Interviewer: What surface does the binder cover?

Designer: A patch of a MOSC domain-containing protein from Cohaesibacter, where nonpolar side chains lie among lysines and arginines, largely on loops. The structures and binding outcomes here are all computed, not measured.

Interviewer: The target, possibly one domain of the full protein, reads: MSISLKAIYRYPIKGFTPQPLSQIEISEGKPLPWDRAFAIENGASGFDTKAPAHLPKIHFLMLMKQPELAALKTAFDPETGALTISKEGERVAEGNLFNPESMQTALDYLSSYCAKPLRGTPSLLHAENFAFTDSKTQDITLINLASVDAISEKAGSVLDPLRFRGNFYIEGAKPWQEHDWVGKDVTIGGLRFHVRKRTRRCAATNANPTTGERDQNIPKLLMTHFDHCDCGIHLMPLQSGALKPGASLEFPPEE

The starting design, an 83-residue helical minibinder, reads: MTEQEYMFIMYDVLTEDQAEELKERLKTNKKLQRAYRKFVRRFKRIEEKYPGGNKQENEIWKLLDEHVADVMRGMAEAHRAEQ

Predicted complex (target, then binder):
């Protein structure tokens, strides 16, 4: 059986729900377009849009501390900047990510929605050519669905793979086979990617990606049953081009 | 470093650069070493007292907030001492 790209997601705002994609343009050395391109500052952080640098995650809204964000569905139009936020199918807020002034009502909603008071006044952050990823390298992340199935078996329940917040989701590989690719290159849809490292998992993965409930202890489950705390891998694109779900993945032959 | 790679570098709230700096400083910095041992002891007490769920995670989060602040302060002090 061949290995294929089953799904593509991006997360326009750090800590918020995914946007599924029917295709995406890959740029050499860059994350997916609009992936974590925005963050909600949780009180003044000193972030400088003219000289952006990674800050500790506690300066932003994040699932680890605000798991209830998972229950908010966001929809973002990259051509217009339009953003809608829905809860249980009902629109609860809207704004435009390209116009920070338009975001005030959405920010007010988020302040009241979060279960605990925020560290301070929230604000929308964005900087050119900068992604608010957890990793400094700003990679594309890939999830092997077979590895998620292996975790689900030990958890005693079916885990939604979006719990791991990856960009690419693949099927047809063996469990943990993606870990063997670290330090090597893979080809997806004719485009070459360098596999930089495994994705280490933290308490953010304990939150259910639909309800926000902390219904699992993923880091402990991984360490207990697999003697590691990783799910997924980081990819750095080595070539530019378009990708769609259904694309084949090829890995280097065994030496 | 172990103790489960320092509880997955304190639940992965540090940047990669900060985590690497902490790893290096823990080799020699006594104040950070004491903070590390105190954190591990308190974390294990929470795991013993609370078998899981939201109660356990809320207590762990209180500990993490406190400990991350201690670590960041300790690293800032070390930076100043090297100036």
């Amino acid at each position: 059986m061949s290995i294929s790209l089953k799904a593509i997601y991006r997360y326009p705002i750090k800590g918020f729900t995914p946007q599924p994609l029917s295709q995406i343009e890959i740029s050499e050395g860059k994350p997916l377009p609009w992936d974590r391109a925005f963050a909600i500052e949780n009180g003044a952080s000193g972030f400088d849009t003219k000289a952006p640098a990674h800050l500790p995650k506690i300066h932003f809204l994040m699932l680890m501390k605000q798991p209830e964000l998972a229950a908010l569905k966001t929809a973002f139009d990259p051509e217009t900047g339009a953003l809608t936020i829905s809860k249980e199918g009902e629109r609860v807020a809207e704004g435009n990510l390209f116009n920070p002034e338009s975001m005030q009502t959405a920010l007010d909603y988020l302040s009241s929605y979060c279960a605990k008071p925020l560290r301070g006044t929230p604000s929308l952050l964005h900087a050119e050519n900068f992604a608010f990823t957890d990793s400094k390298t700003q990679d594309i992340t890939l999830i092997n669905l077979a590895s998620v199935d292996a975790i689900s078996e030990k958890a005693g329940s079916v885990l939604d793979p979006l719990r791991f917040r990856g960009n690419f989701y693949i099927e047809g590989a063996k469990p943990w086979q993606e870990h063997d690719w670290v330090g090597k290159d893979v080809t997806i849809g004719g485009l070459r990617f360098h596999v930089r490292k495994r994705t280490r998992r933290c308490a953010a993965t304990n939150a259910n990606p639909t309800t926000g409930e902390r219904d699992q202890n993923i880091p402990k489950l991984l360490m207990t049953h697999f003697d590691h705390c990783d799910c997924g891998i980081h990819l750095m694109p080595l070539q530019s081009g378009a990708l769609k779900p259904g694309a084949s993945l090829e890995f280097p032959p065994e030496e | 470093m172990t103790e489960q790679e320092y509880m997955f570098i304190m639940y992965d709230v540090l940047t990669e650069d900060q985590a690497e700096e902490l790893k290096e400083r823990l080799k020699t910095n006594k104040k950070l070493q004491r903070a590390y041992r105190k954190f591990v002891r308190r974390f294990k007490r929470i795991e013993e007292k609370y078998p899981g769920g939201n109660k356990q995670e809320n207590e762990i989060w209180k500990l993490l907030d406190e400990h991350v602040a201690d670590v960041m302060r300790g690293m800032a002090e070390a930076h100043r001492a090297e100036q």

What does tyrosine in place of the binder's Val13 do?

Designer: Val13, in the first helix, grazes the target's Pro56, Lys57 and Met64. The mutation is predicted to impair binding. No reliable pose emerges, perhaps because the ring needs too much room. The starting design remains the reference, our best so far.

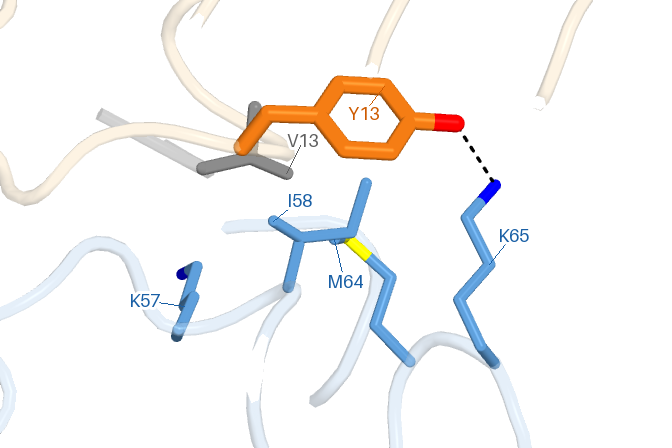
Tyrosine in place of Val13 near the target's Lys57, Ile58, Met64 and Lys65, with the old side chain gray, the new one orange and target residues blue. Each close-up shows one of several predicted models, with close polar atoms joined by dashes; only those that persist from model to model count as bonds in the text.

Interviewer: And aspartate in place of the binder's Glu57?

Designer: Glu57, in the fourth helix, rests against the target's Arg214. This step is a predicted loss, with no dependable placement of the binder. Aspartate keeps the charge but is one carbon shorter, so reach may matter.

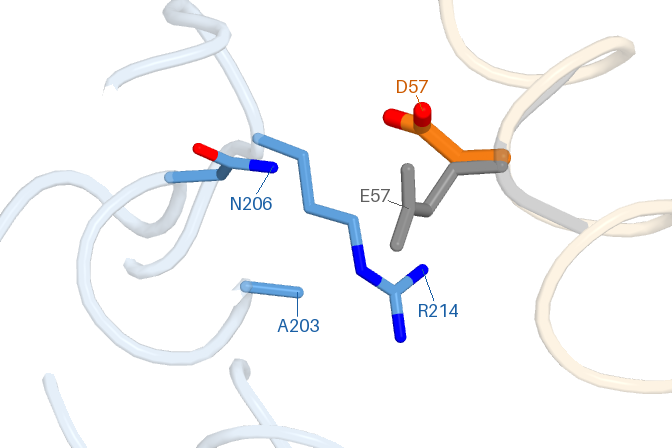
Aspartate in place of Glu57, overlaid on the earlier pose, near the target's Ala203, Asn206 and Arg214.

Interviewer: What about arginine in place of Gln18?

Designer: Gln18, in the binder's second helix, only brushes the target's Pro56. Arginine is predicted to weaken binding and leaves the pose uncertain. Added positive charge may sit poorly against so basic a surface.

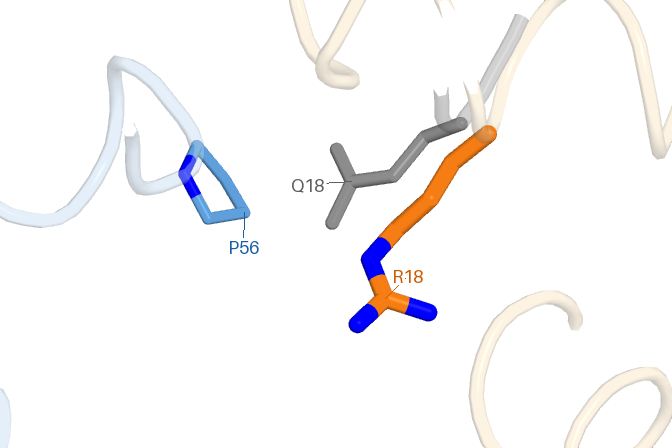
Arginine in place of Gln18, beside the target's Pro56.

Interviewer: How does threonine in place of Glu57 fare?

Designer: It replaces the glutamate lying against the target's Arg214, and is predicted to be harmful. The complex is unresolved. Threonine is short and uncharged, so it probably complements arginine poorly.

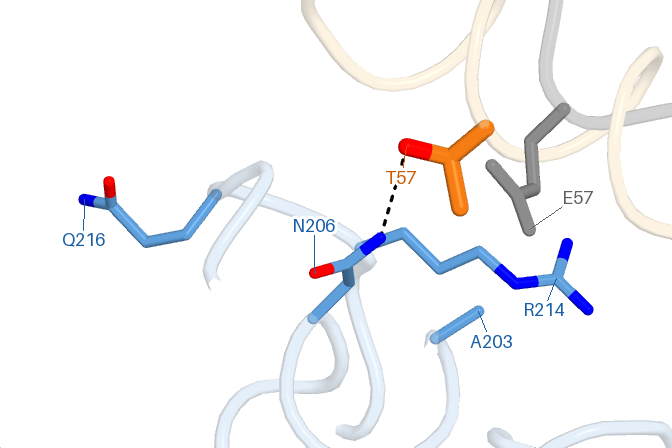
Threonine in place of Glu57, near the target's Ala203, Asn206, Arg214 and Gln216.

Interviewer: And alanine in place of Glu16?

Designer: Glu16, in the binder's second helix, hydrogen-bonds to the target's Ser135 and forms a salt bridge with Lys197. The variant is predicted to bind more weakly and has no trustworthy pose. A methyl group can make neither interaction, which likely explains it.

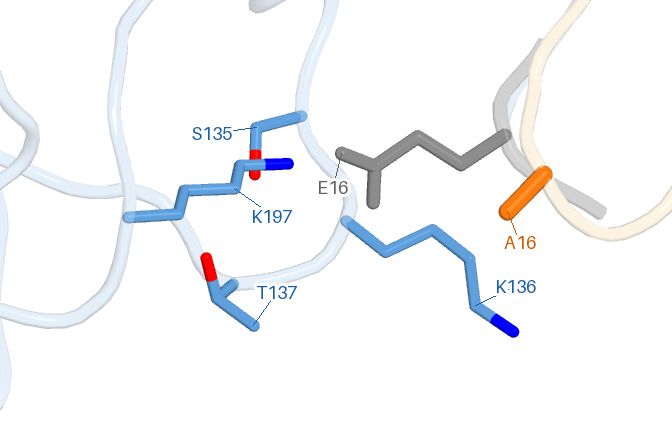
Alanine in place of Glu16, near the target's Ser135, Lys136 and Lys197.

Interviewer: What happens with tryptophan in place of Gln4?

Designer: Gln4, early in the binder's first helix, lies against the target's Met223. The mutation is predicted to be harmless, but no improvement. The ring leans on the target's Lys220 instead, and the binder's Asn54 gains a hydrogen bond to Arg214. These exchanges seem to balance, and the reference stays.

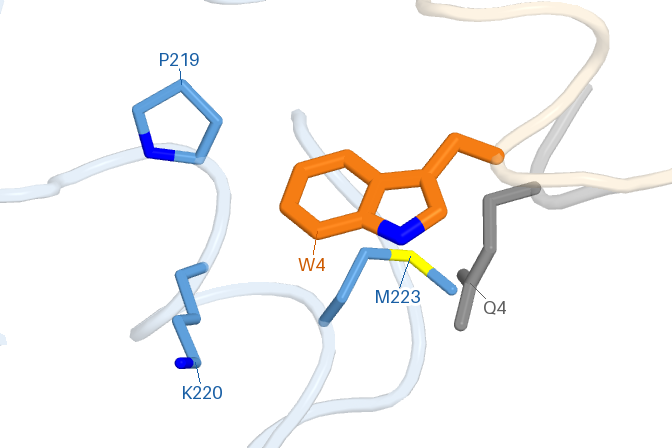
Tryptophan in place of Gln4, near the target's Pro219, Lys220 and Met223.

Interviewer: And proline in place of Glu16?

Designer: Again this replaces the partner of the target's Ser135 and Lys197. It is predicted to impair binding, with no convincing pose. Proline restricts the backbone, but since alanine also loses, the missing carboxylate is the simpler explanation.

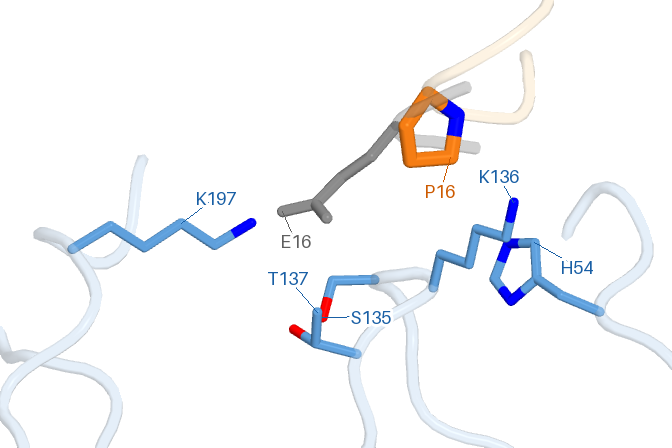
Proline in place of Glu16, near the target's His54, Ser135, Lys136 and Lys197.

Interviewer: What about glutamine in place of Glu57?

Designer: The side chain against the target's Arg214 keeps its length and becomes neutral. That is a predicted loss, and the binder's position is unclear. Together with aspartate and threonine, it suggests this site needs both charge and reach.

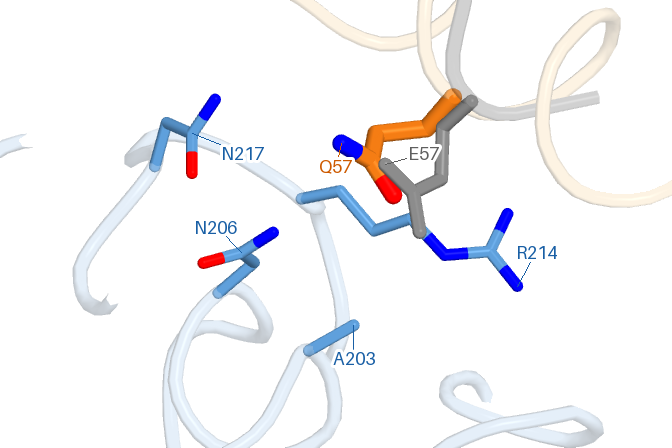
Glutamine in place of Glu57, near the target's Ala203, Asn206, Arg214 and Asn217.

Interviewer: And asparagine in place of Asp65?

Designer: Asp65, in the binder's fourth helix, forms a salt bridge with the target's Lys65. Asparagine is predicted to weaken binding, and no firm pose results. The shapes are nearly identical, so the lost charge is the likely cause.

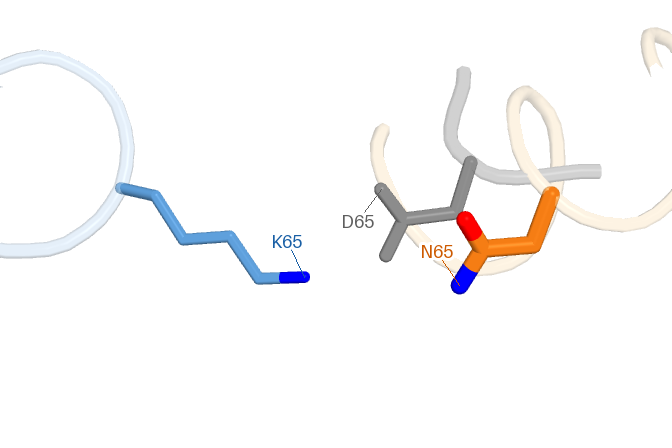
Asparagine in place of Asp65, beside the target's Lys65.

Interviewer: What does aspartate in place of Asn29 do?

Designer: Asn29 sits in a binder loop with no consistent target contact. The mutation is predicted to strengthen binding greatly, and this design becomes the reference. Asp29 makes no consistent contact either, yet the pose shifts. The binder's Tyr11 leaves the target's Met64 and Ala203, settles against Arg200 and forms a backbone hydrogen bond to Lys57. The binder's Asp12 now meets Met64, while Gln4 loses its packing against Met223. The contacts don't explain why a remote mutation does this; overall charge or loop shape could contribute.

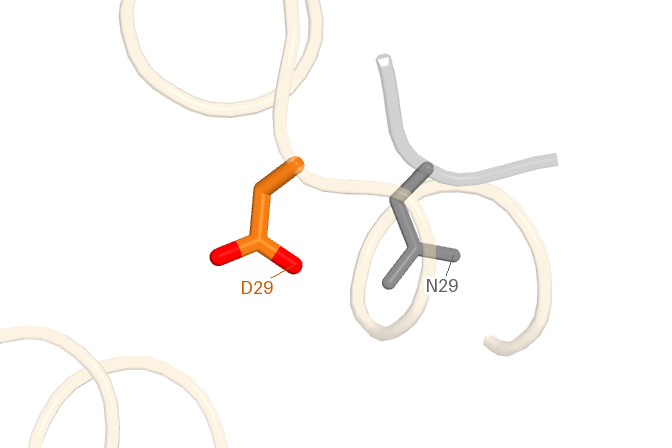
Aspartate in place of Asn29, with no target residue close enough to draw.

Interviewer: On that reference, what about phenylalanine in place of Val13?

Designer: Val13 now makes backbone-to-backbone hydrogen bonds with the target's Lys57 and Ile58, and nestles against Ile58. The step is a large predicted loss, without a credible pose. As with tyrosine, the ring probably doesn't fit, and here it may push the backbones apart.

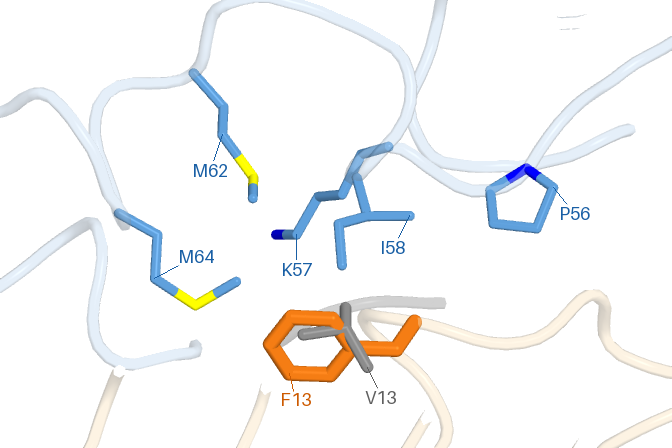
Phenylalanine in place of Val13, near the target's Pro56, Lys57, Ile58, Met62 and Met64.

Interviewer: And asparagine in place of Asp65 in this setting?

Designer: Asp65 now lies against the target's Arg119 and forms a salt bridge with it. The variant is predicted to bind much more weakly, and its pose is unreliable. In both poses this aspartate has a positive partner, so its charge appears important.

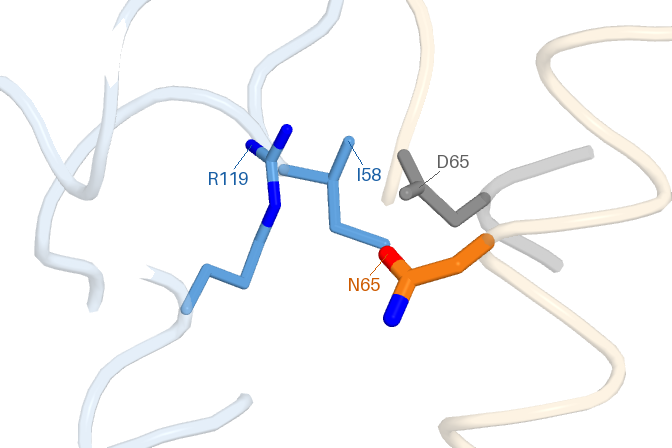
Asparagine in place of Asp65, near the target's Ile58 and Arg119.

Interviewer: How about glutamate in place of Asp17?

Designer: Asp17, in the binder's second helix, hydrogen-bonds to the backbone of the target's Lys136 and forms a salt bridge with Lys197. Predicted binding is essentially unchanged, so the reference stays. Glutamate keeps both interactions, adds a hydrogen bond to Ser135, and packs against Ser135 and Lys136. The binder's Thr15 trades the target's Asp134 for His54, and Glu57 gains a salt bridge to Arg214. Either acid seems to serve, and extra contacts need not mean a gain.

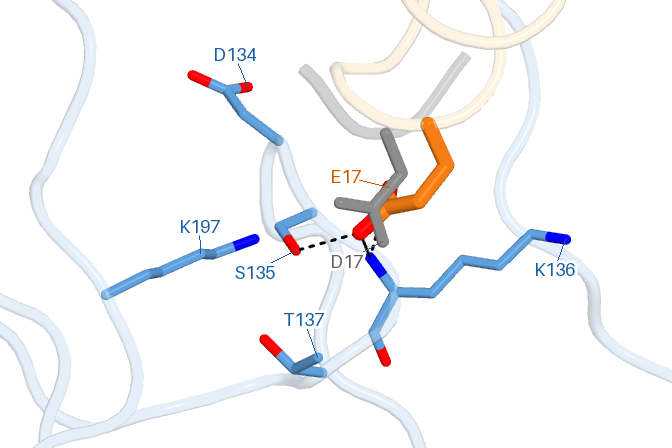
Glutamate in place of Asp17, near the target's Asp134, Ser135, Lys136 and Lys197.

Interviewer: And valine in place of Gln4?

Designer: In this reference, Gln4 only skims the target's Met223. Valine is predicted to be very harmful, leaving no well-defined complex. So faint a contact doesn't explain that. Valine branches near the backbone and may unsettle the helix in a way tryptophan does not, though tryptophan belongs to a different background.

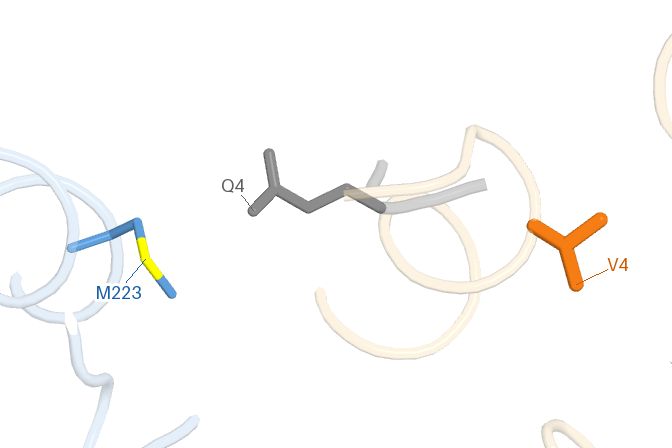
Valine in place of Gln4, overlaid on the earlier pose, beside the target's Met223.

Interviewer: What about histidine in place of Tyr11?

Designer: Tyr11, in the binder's first helix, lies against the target's Arg200 and has that backbone hydrogen bond to Lys57. Histidine is predicted to improve binding greatly and becomes the reference. It keeps both contacts and adds a hydrogen bond to Arg200. The smaller ring plausibly positions a nitrogen where the arginine can donate to it.

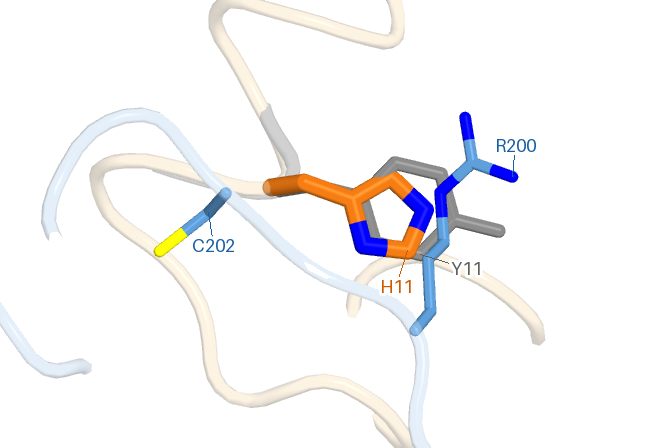
Histidine in place of Tyr11, near the target's Arg200 and Cys202.

Interviewer: Which design is best overall?

Designer: The one carrying aspartate in place of Asn29 and histidine in place of Tyr11. It is predicted to bind far more tightly than the start, with a confidently modelled interface.

Its sequence is: MTEQEYMFIMHDVLTEDQAEELKERLKTDKKLQRAYRKFVRRFKRIEEKYPGGNKQENEIWKLLDEHVADVMRGMAEAHRAEQ

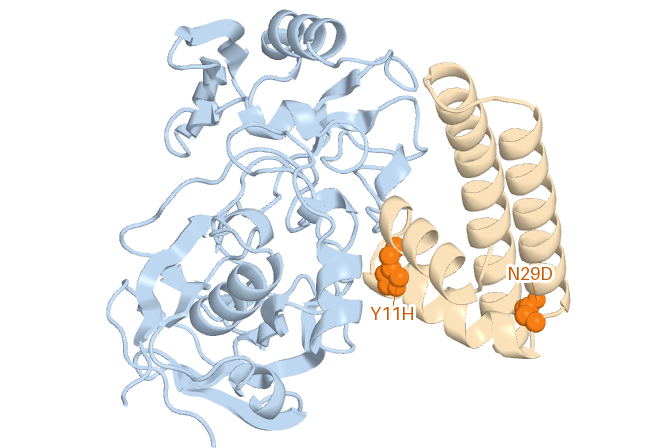
The final complex, with the target pale blue, the binder pale orange and the side chains that differ from the start as orange spheres.

Interviewer: So what does this target want from a binder?

Designer: The predictions favor a compact Val13, pairing backbones with the target's Lys57 and Ile58, and His11, hydrogen-bonding to Arg200. The binder's Phe8 covers the target's Pro219, Met223 and Cys229, while Trp61 covers Ile58, Met62, Met64 and Lys65, though no step tests those two large nonpolar side chains.

Around these, the predictions favor binder acids facing basic target residues: in the final pose, Glu16 by Arg200, either acid at position 17 by Lys197, Glu57 by Lys116 and Asp65 by Arg119. The evidence for Glu16 and Glu57 comes from the starting pose, where their partners differ. Asp29 is favored too, for unclear reasons.

The predictions argue against aromatic rings at binder position 13, arginine at 18, valine at 4, shortening Glu57, and removing the charge at 16, 57 or 65.